Designing a minibinder for a Tubby C-terminal domain-containing protein

The target is a Tubby C-terminal domain-containing protein from the PVC group.

Target sequence: MSDTNETTTQATYSNQGQIAFYHANSKGSGAALRFEFKPPTGRRNGCFFMEMAQQKTPAIGAAKNRTAATFDWEHKATVKLSFMDVCETLAVLQQKQPSLGSNGKGLYHVNGEMDTLIGLRTNTEREGFTVGISRKDKQGNQIFKGHFLLSPTEAIGLEAIFSAALFYMAFGQSVAEAA

Starting binder sequence: MLREFRSLDDLLDYLERRGHDSAREAVAAIRAQRGGFDAADANRFYRSGSARSPEDLVDFLEHLMRQ

The two are predicted to dock like this:
């Protein structure tokens, strides 16, 4: 069997509220997708930060001196997911709807300089979900464009974390103060 | 027109002037804590479409300071 494009997948998580998925391949076209929970603070509700970094280098070298693939975190795209954004994400992960957004075109985050589009949809040809972040300036120039193919197994973990987090996003300040 | 923040104090002064009560409360707490600051990340997020209010930037600053 000849396999000229090696693909690796890994996940990391921590008790500090981070989960990350890494998809590296030998062509350098992979990506990493990272979620960090930000607990409620003061009178502000909790949220998640979703971050995507494109693969920078492939794994290099022979097994004895192998260097792992790297990801371009220096030029990552970061988006904030509010309580309702997490709910809409869960609706897709739980297959209650096929894609994010009321018209299926994603969540649109806009300010005076940038349009950021966040996509999540159920795949039709392969199992799992496609996550996307597209960022354009007001002249239409693409500042960031990335996608990540979330596997069914990865989606199970993310769904569980998001489901549990909704409670803490709404009630976590009350629980923290009581402790 | 969006500005560039050169220091944590510069960012906190902006948030204190532009934020609602919850943002100003956060600024007071952050000054007392004196956490870390990554100017490049903060400016990139501030300029992104995902930073739609001062409160979004406060959430992001608290996120950076937890790392």
């Amino acid at each position: 069997m000849s396999d000229t494009n090696e693909t690796t997948t890994q996940a990391t998580y921590s008790n500090q509220g981070q989960i990350a998925f890494y998809h590296a391949n030998s062509k350098g076209s992979g990506a990493a997708l990272r979620f960090e929970f930000k607990p409620p603070t003061g009178r502000r509700n909790g949220c998640f930060f979703m971050e995507m970094a494109q693969q920078k280098t492939p794994a290099i070298g022979a097994a004895k001196n192998r260097t792992a693939a790297t990801f371009d975190w220096e030029h990552k795209a970061t988006v904030k997911l509010s309580f309702m954004d997490v709910c809409e994400t869960l609706a897709v992960l739980q297959q209650k709807q096929p894609s994010l957004g009321s018209n299926g075109k994603g969540l649109y985050h806009v300010n005076g300089e940038m349009d950021t589009l966040i996509g999540l949809r159920t795949n039709t040809e392969r199992e799992g979900f496609t996550v996307g972040i597209s960022r354009k300036d007001k002249q239409g120039n693409q500042i960031f464009k990335g996608h990540f193919l979330l596997s069914p197994t990865e989606a199970i973990g993310l769904e569980a974390i998001f489901s549990a987090a909704l409670f803490y996003m709404a009630f976590g300040q009350s629980v923290a103060e009581a402790a | 027109m969006l500005r560039e923040f050169r220091s944590l104090d510069d960012l906190l002064d902006y948030l204190e002037r532009r934020g609602h009560d919850s943002a100003r409360e956060a600024v007071a707490a952050i000054r007392a804590q004196r956490g870390g600051f990554d100017a490049a990340d903060a400016n990139r997020f501030y300029r992104s479409g995902s930073a739609r209010s001062p409160e979004d930037l406060v959430d992001f600053l608290e996120h950076l300071m937890r790392q």

All structures here are computed rather than measured, so every effect on binding is a prediction.

Is the design with L2->D, D21->G and G49->S a weaker or stronger partner for the target than the starting binder? Far weaker, the prediction says, with no reliable bound arrangement. Originally, binder L2 rests on target E113, binder D21 grazes target R43, and binder G49, in a loop, makes a backbone-to-backbone hydrogen bond with target V110. Glycine allows close approaches that a side chain can obstruct, but any of the substitutions could be responsible. The starting binder remains the working design.

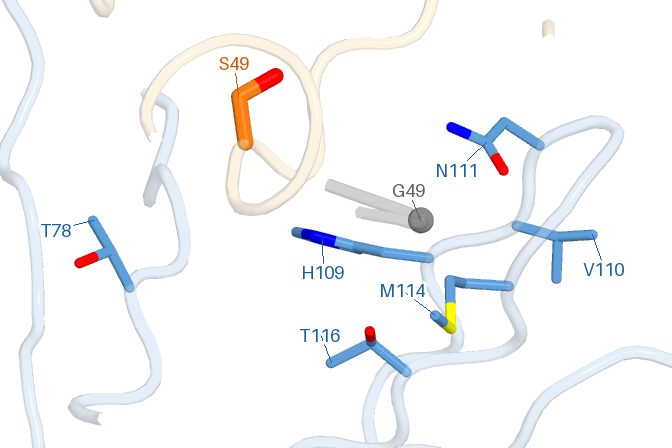
G49->S laid onto the earlier pose near target H109, V110 and N111, with the old residue gray, the new one orange and target residues blue. Each close-up shows one of several predicted models, with close polar atoms joined by dashes; a bond that most other predictions lack is treated as absent in the text.

How would F45->I, S50->N and Q67->E change the binder's engagement with the target? They greatly weaken predicted engagement, and no convincing complex forms. Binder F45 had lain against target F49 and T78, binder S50 had hydrogen-bonded to target H109 and the K80 backbone, and binder Q67 to target E36. Isoleucine may cover less surface than the ring, asparagine may crowd the loop, and glutamate may repel target E36.

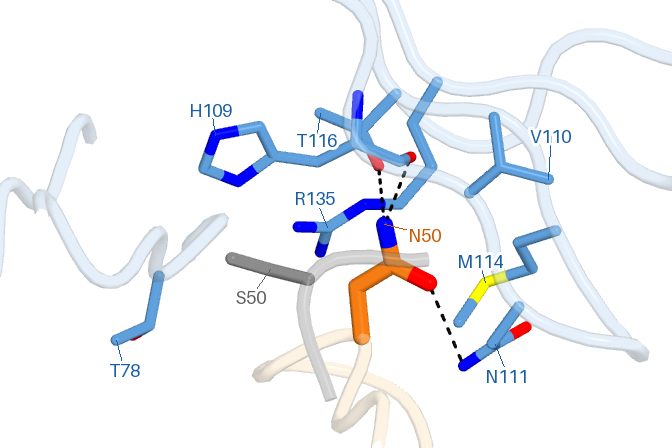
S50->N with target T78, H109, N111 and R135.

Is binding gained or reduced with E25->Y and R44->W? Sharply reduced in the model, which cannot place the binder with confidence. Binder E25, in helix 2, had formed a salt bridge with target R43, while binder R44, in helix 3, had hydrogen-bonded to the backbone of target E74. Bulky, uncharged rings are plausibly poor replacements for either polar contact.

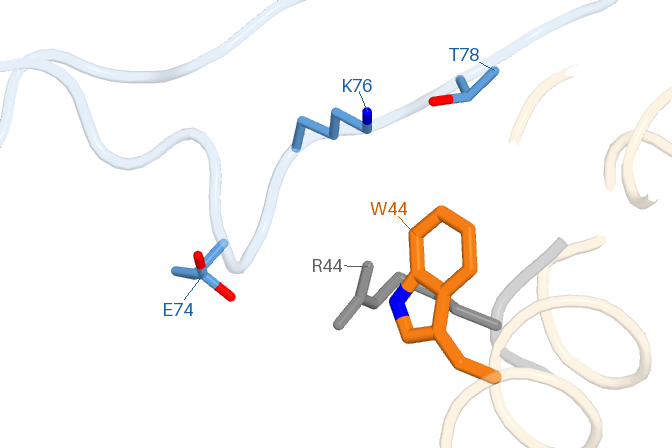
Binder R44->W with target E74, K76 and T78.

What do L2->T, E4->R and G49->S do to affinity for the target? They lower predicted affinity greatly. Binder T2 lies against target G112 instead of E113, which binder R4 only brushes. Binder S49 exchanges the backbone bond to target V110 for one to N111. Although binder R52 gains a salt bridge with target D85, helix 3 loses its contacts with target K76, E74 and F49, suggesting that the altered loop unseats the neighbouring helix.

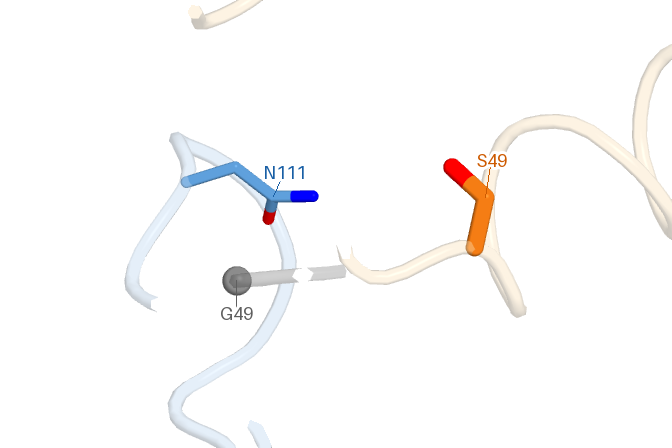
G49->S beside target N111, with the old binder laid onto the new pose.

How do S50->Q, A51->Y and E62->Y alter the way the binder recognises the target? Predicted recognition worsens greatly, leaving no dependable pose. Binder S50 and A51 are small loop residues that had hydrogen-bonded to target H109 and N111 respectively, and larger ones may not fit. In helix 4, tyrosine also removes the charge with which binder E62 paired with target K38 and R44.

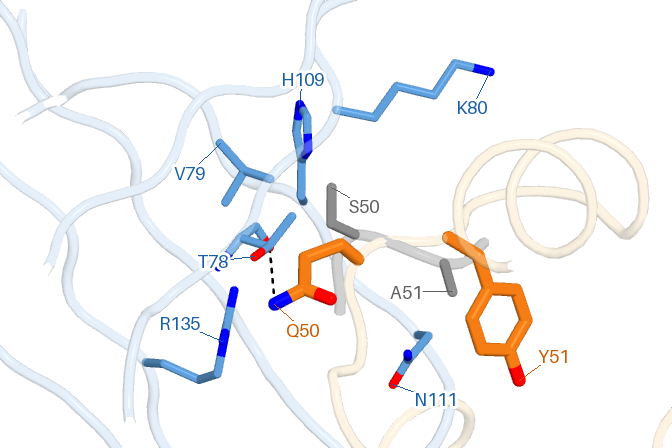
S50->Q and A51->Y with target T78, K80, H109 and N111.

Is the design with D21->Q and G49->L a weaker or stronger partner? Much weaker, it appears from the model, and the binder shifts position. Binder Q21 finds no lasting contact, while binder L49 loses the backbone bond to target V110 and only skims T78, M114 and R135. New contacts arise elsewhere, including binder Y14 with target E113, but helix 3 again releases target K76 and E74. Leucine probably needs more room than this loop has.

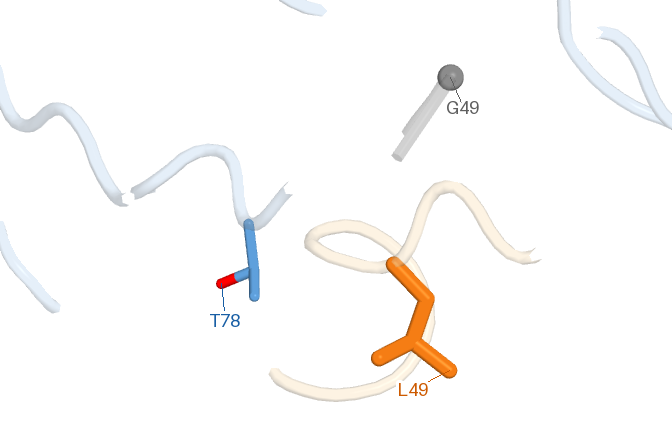
G49->L near target T78, with the old binder laid onto the new pose.

How would D21->G and G49->S change engagement when binder L2 is retained? They still weaken modelled engagement severely. Binder G21 grazes target R43 much as aspartate did, but binder S49 gives up the bond to target V110 for glancing contact with N111 and R135. Helix 3 loses hold of target K76, E74 and F49. The first design's L2->D is therefore not needed for a large predicted loss.

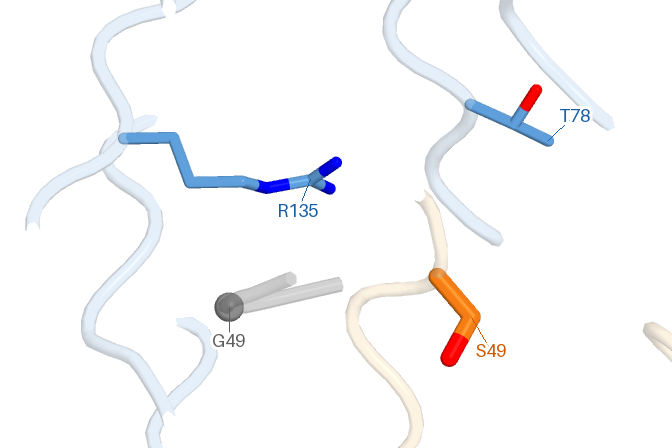
G49->S near target T78 and R135, with the old binder laid onto the new pose.

Is binding gained or reduced with L2->T and G49->S? Predicted binding is heavily reduced. Binder T2 scarcely reaches target E113, although binder R3 and Y46 now contact it. The bond to target V110 disappears, along with the same helix 3 contacts. Position 49 has not been changed alone, but this recurring pattern with different companions suggests that even serine is too large there.

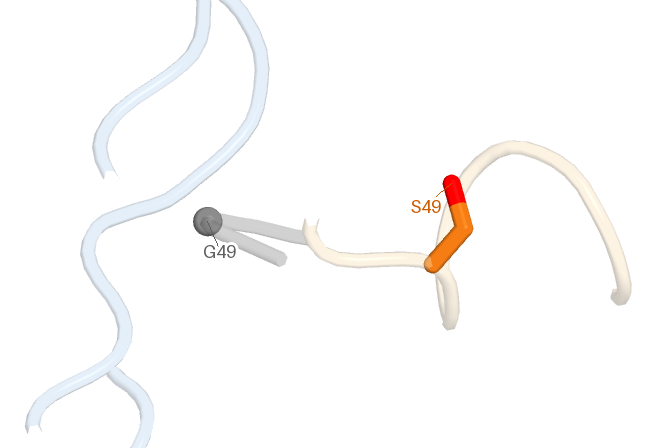
G49->S, with the old binder laid onto the new pose.

What do L2->Y and R44->Y do to affinity? They lower it in the prediction, though less drastically than the preceding substitutions. Binder Y2 rests on target E113 as leucine did, whereas binder Y44 loses arginine's hydrogen bond to the target E74 backbone and finds no steady replacement. Binder S48 trades target N111 for bonds to T116 and R135, and the links to target K76 and V110 vanish. The arginine may help position helix 3 in this design.

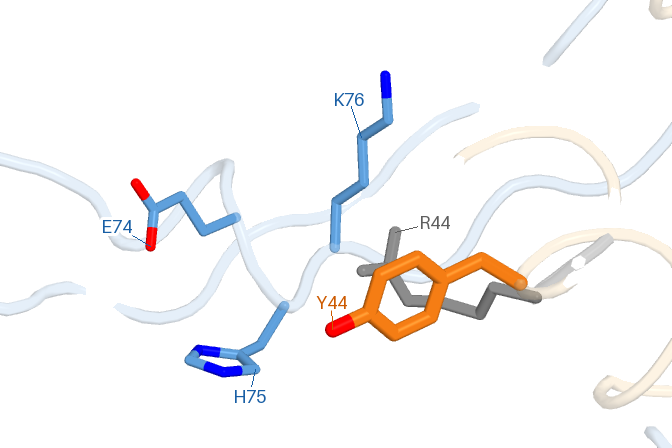
Binder R44->Y with target E74, H75 and K76.

How do A39->L and D41->E alter recognition of the target? Predicted recognition improves greatly. Both sit in helix 3, where binder L39, like the alanine, makes no steady target contact. Binder E41 keeps the salt bridge with target K76 despite approaching the like charge of target E51. Nearby hydrogen bonds rearrange: binder S48, G49 and S50 gain bonds to target R135, N111 and T78 respectively, while binder R44 loses its bond to target E74 and binder R47 its salt bridge with target E113. Leucine might improve the binder's internal packing, or glutamate's extra reach might let the helix settle differently. Both substitutions enter the working design.

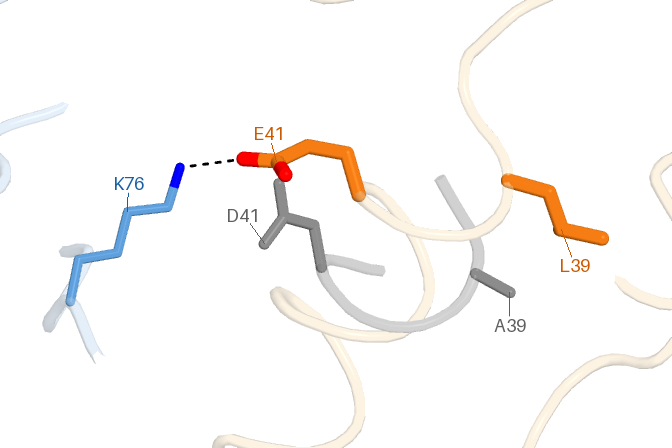
D41->E and A39->L with target K76.

Is the design with M1->S and E41->D a weaker or stronger partner than this new working design? Apparently neither, as predicted binding is about the same. Binder S1 makes a backbone hydrogen bond to target E113, which methionine only brushed, and binder D21 gains a salt bridge with target R43. Binder D41 loses the bridge to target K76. Either the gains offset that loss or glutamate matters little once binder L39 is present. The working design keeps M1 and E41.

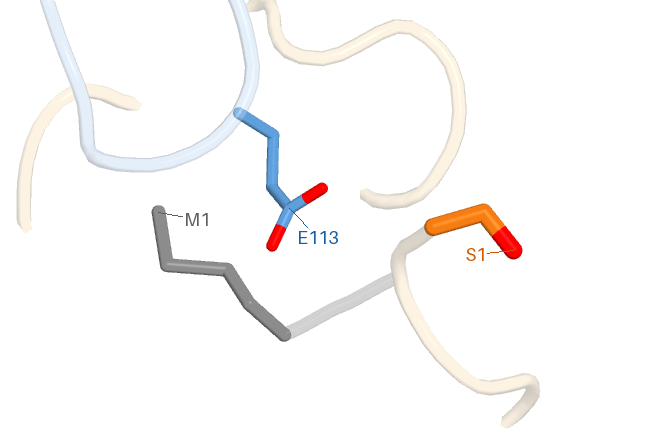
M1->S beside target E113, with the old binder laid onto the new pose.

How would E25->S, D59->E and R66->K change engagement? They weaken computed engagement by a wide margin. Binder D59, in helix 4, had formed salt bridges with target K38, R44 and K80, but the longer glutamate keeps only the bridge to K80, suggesting that reach matters as well as charge. Binder S25 also loses the bridge to target R43, and binder K66 lies on target T41 rather than P39, so the cost may be shared.

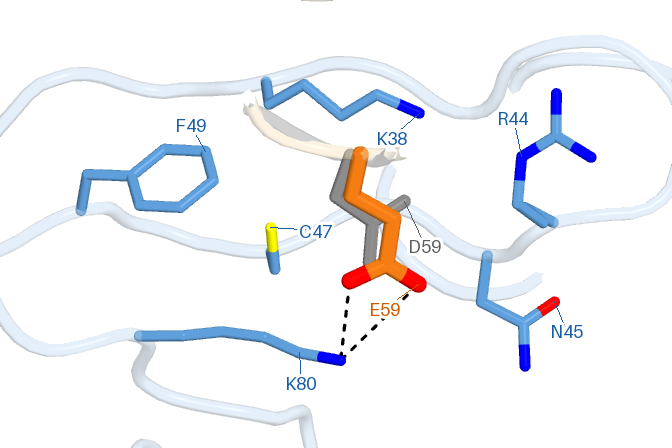
D59->E with target K38, R44, C47 and K80.

Is binding gained or reduced with S22->N, E25->Q and D59->L? Greatly reduced, by prediction, with no trustworthy complex to inspect. Binder S22 had hydrogen-bonded to target R44, and binder E25 and D59 had paired with the basic patch of target K38, R43, R44 and K80. Removing both acids probably leaves that patch poorly compensated.

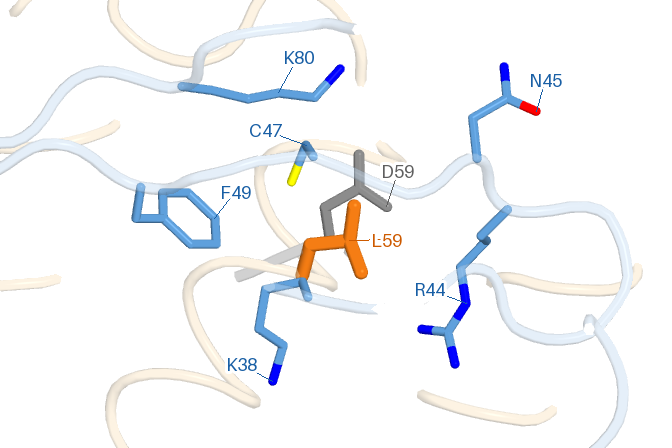
D59->L with target K38, R44, F49 and K80.

What do L2->T, G49->S and F60->Q do to affinity? They lower expected affinity steeply, and the binder finds no well-defined position. In the working design, binder L2 touches target E113, the binder G49 backbone bonds to target N111, and binder F60 lies against target F49. Glutamine removes an aromatic partner for that ring, but L2->T with G49->S has already fared badly, so the effect of F60->Q is unknown.

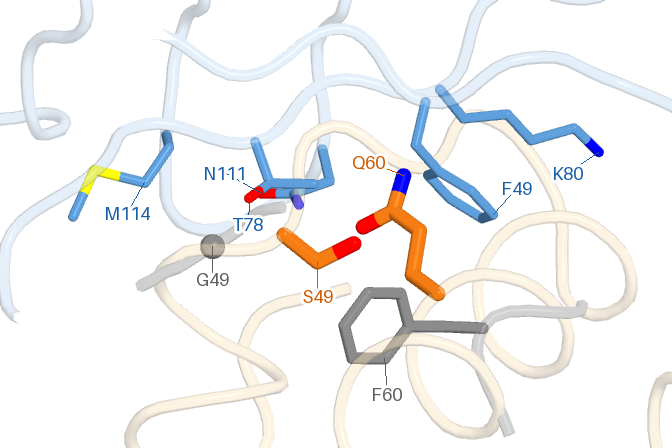
G49->S and F60->Q with target F49, T78, K80 and N111.

How do L8->E, F60->Y and R66->Q alter recognition? Modelled recognition improves. Binder Y60 keeps its ring against target F49 and adds a hydrogen bond to target K76, a plausible benefit of tyrosine's hydroxyl. Binder Q66 rests on target P39 as arginine did, with less positive charge near a basic surface, and binder D59 now also nestles against target K38. Binder position 8, in helix 1, has no steady target contact before or after, so contacts cannot explain its part. No substitution earns the credit alone, and all three join the working design.

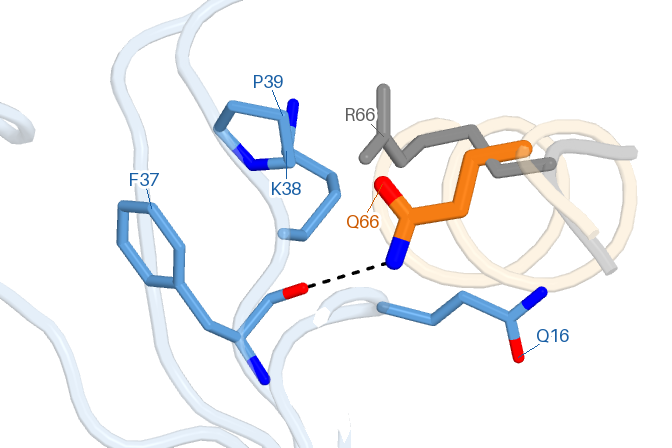
R66->Q with target Q16, F37, K38 and P39.

Is the design with S50->D and E55->A a weaker or stronger partner? Far weaker, the model suggests. Binder D50 keeps the hydrogen bond to the target T78 backbone and turns serine's bond with target R135 into a salt bridge. Binder A55 makes a backbone bond to target R44 where glutamate had leaned on it. These contacts do not explain the loss. Indirect effects may contribute, since binder R44 approaches the like charge of target K76 and binder E62 no longer lies against target R44. Neither substitution is kept.

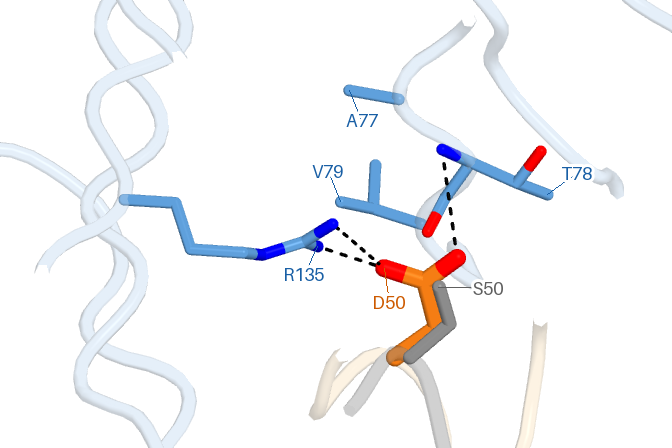
S50->D with target A77, T78, V79 and R135.

How would A51->H and D59->L change engagement? They weaken predicted engagement drastically, and no credible pose emerges. Binder A51 had bonded through its backbone to target N111, and histidine may crowd that loop. Leucine cannot replace the salt bridges from binder D59 to target K38, R44 and K80. The working design is unchanged.

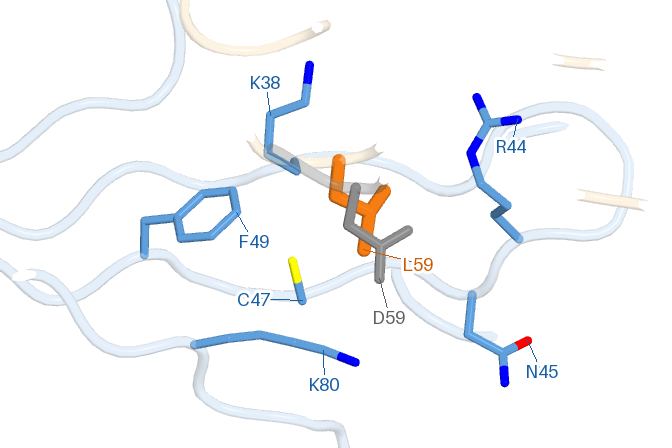
D59->L with target K38, R44, N45 and K80.

The best design overall carries L8->E, A39->L, D41->E, F60->Y and R66->Q. It is predicted to bind far better than the starting binder, with a confidently modelled interface.

Final binder sequence: MLREFRSEDDLLDYLERRGHDSAREAVAAIRAQRGGFDLAEANRFYRSGSARSPEDLVDYLEHLMQQ

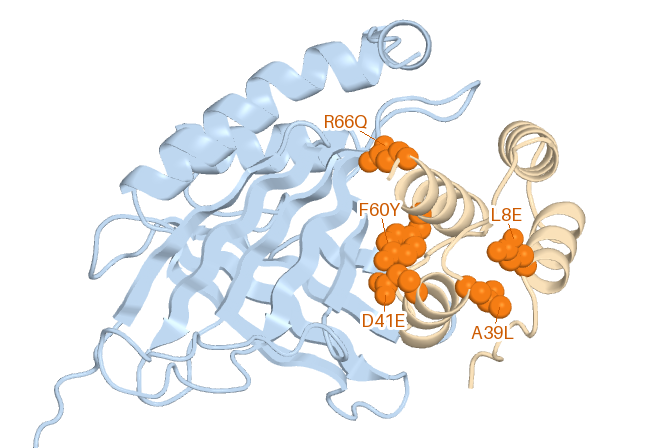
The final complex, with the target pale blue, the binder pale orange and side chains that differ from the start shown as orange spheres.

The predictions favor a binder that meets the target's basic patch with acids: binder D59 against target K38, R44 and K80, supported by binder E25, D56 and E62. They favor aromatic rings at binder positions 45 and 60 against target F49, with tyrosine at 60 also reaching target K76, and binder H63 bonding to target E36. They also favor small residues from binder S48 through A51, especially glycine at 49, allowing hydrogen bonds to target T78, N111 and R135. With binder L39 in place, either acid appears workable at position 41.

The changes to avoid are enlarging that loop, lengthening or neutralising binder D59, and replacing charged interface residues with bulky rings. Because every design combines substitutions, these preferences are inferences, firmest at binder positions 49, 50 and 59, where different replacements repeatedly accompany large predicted losses.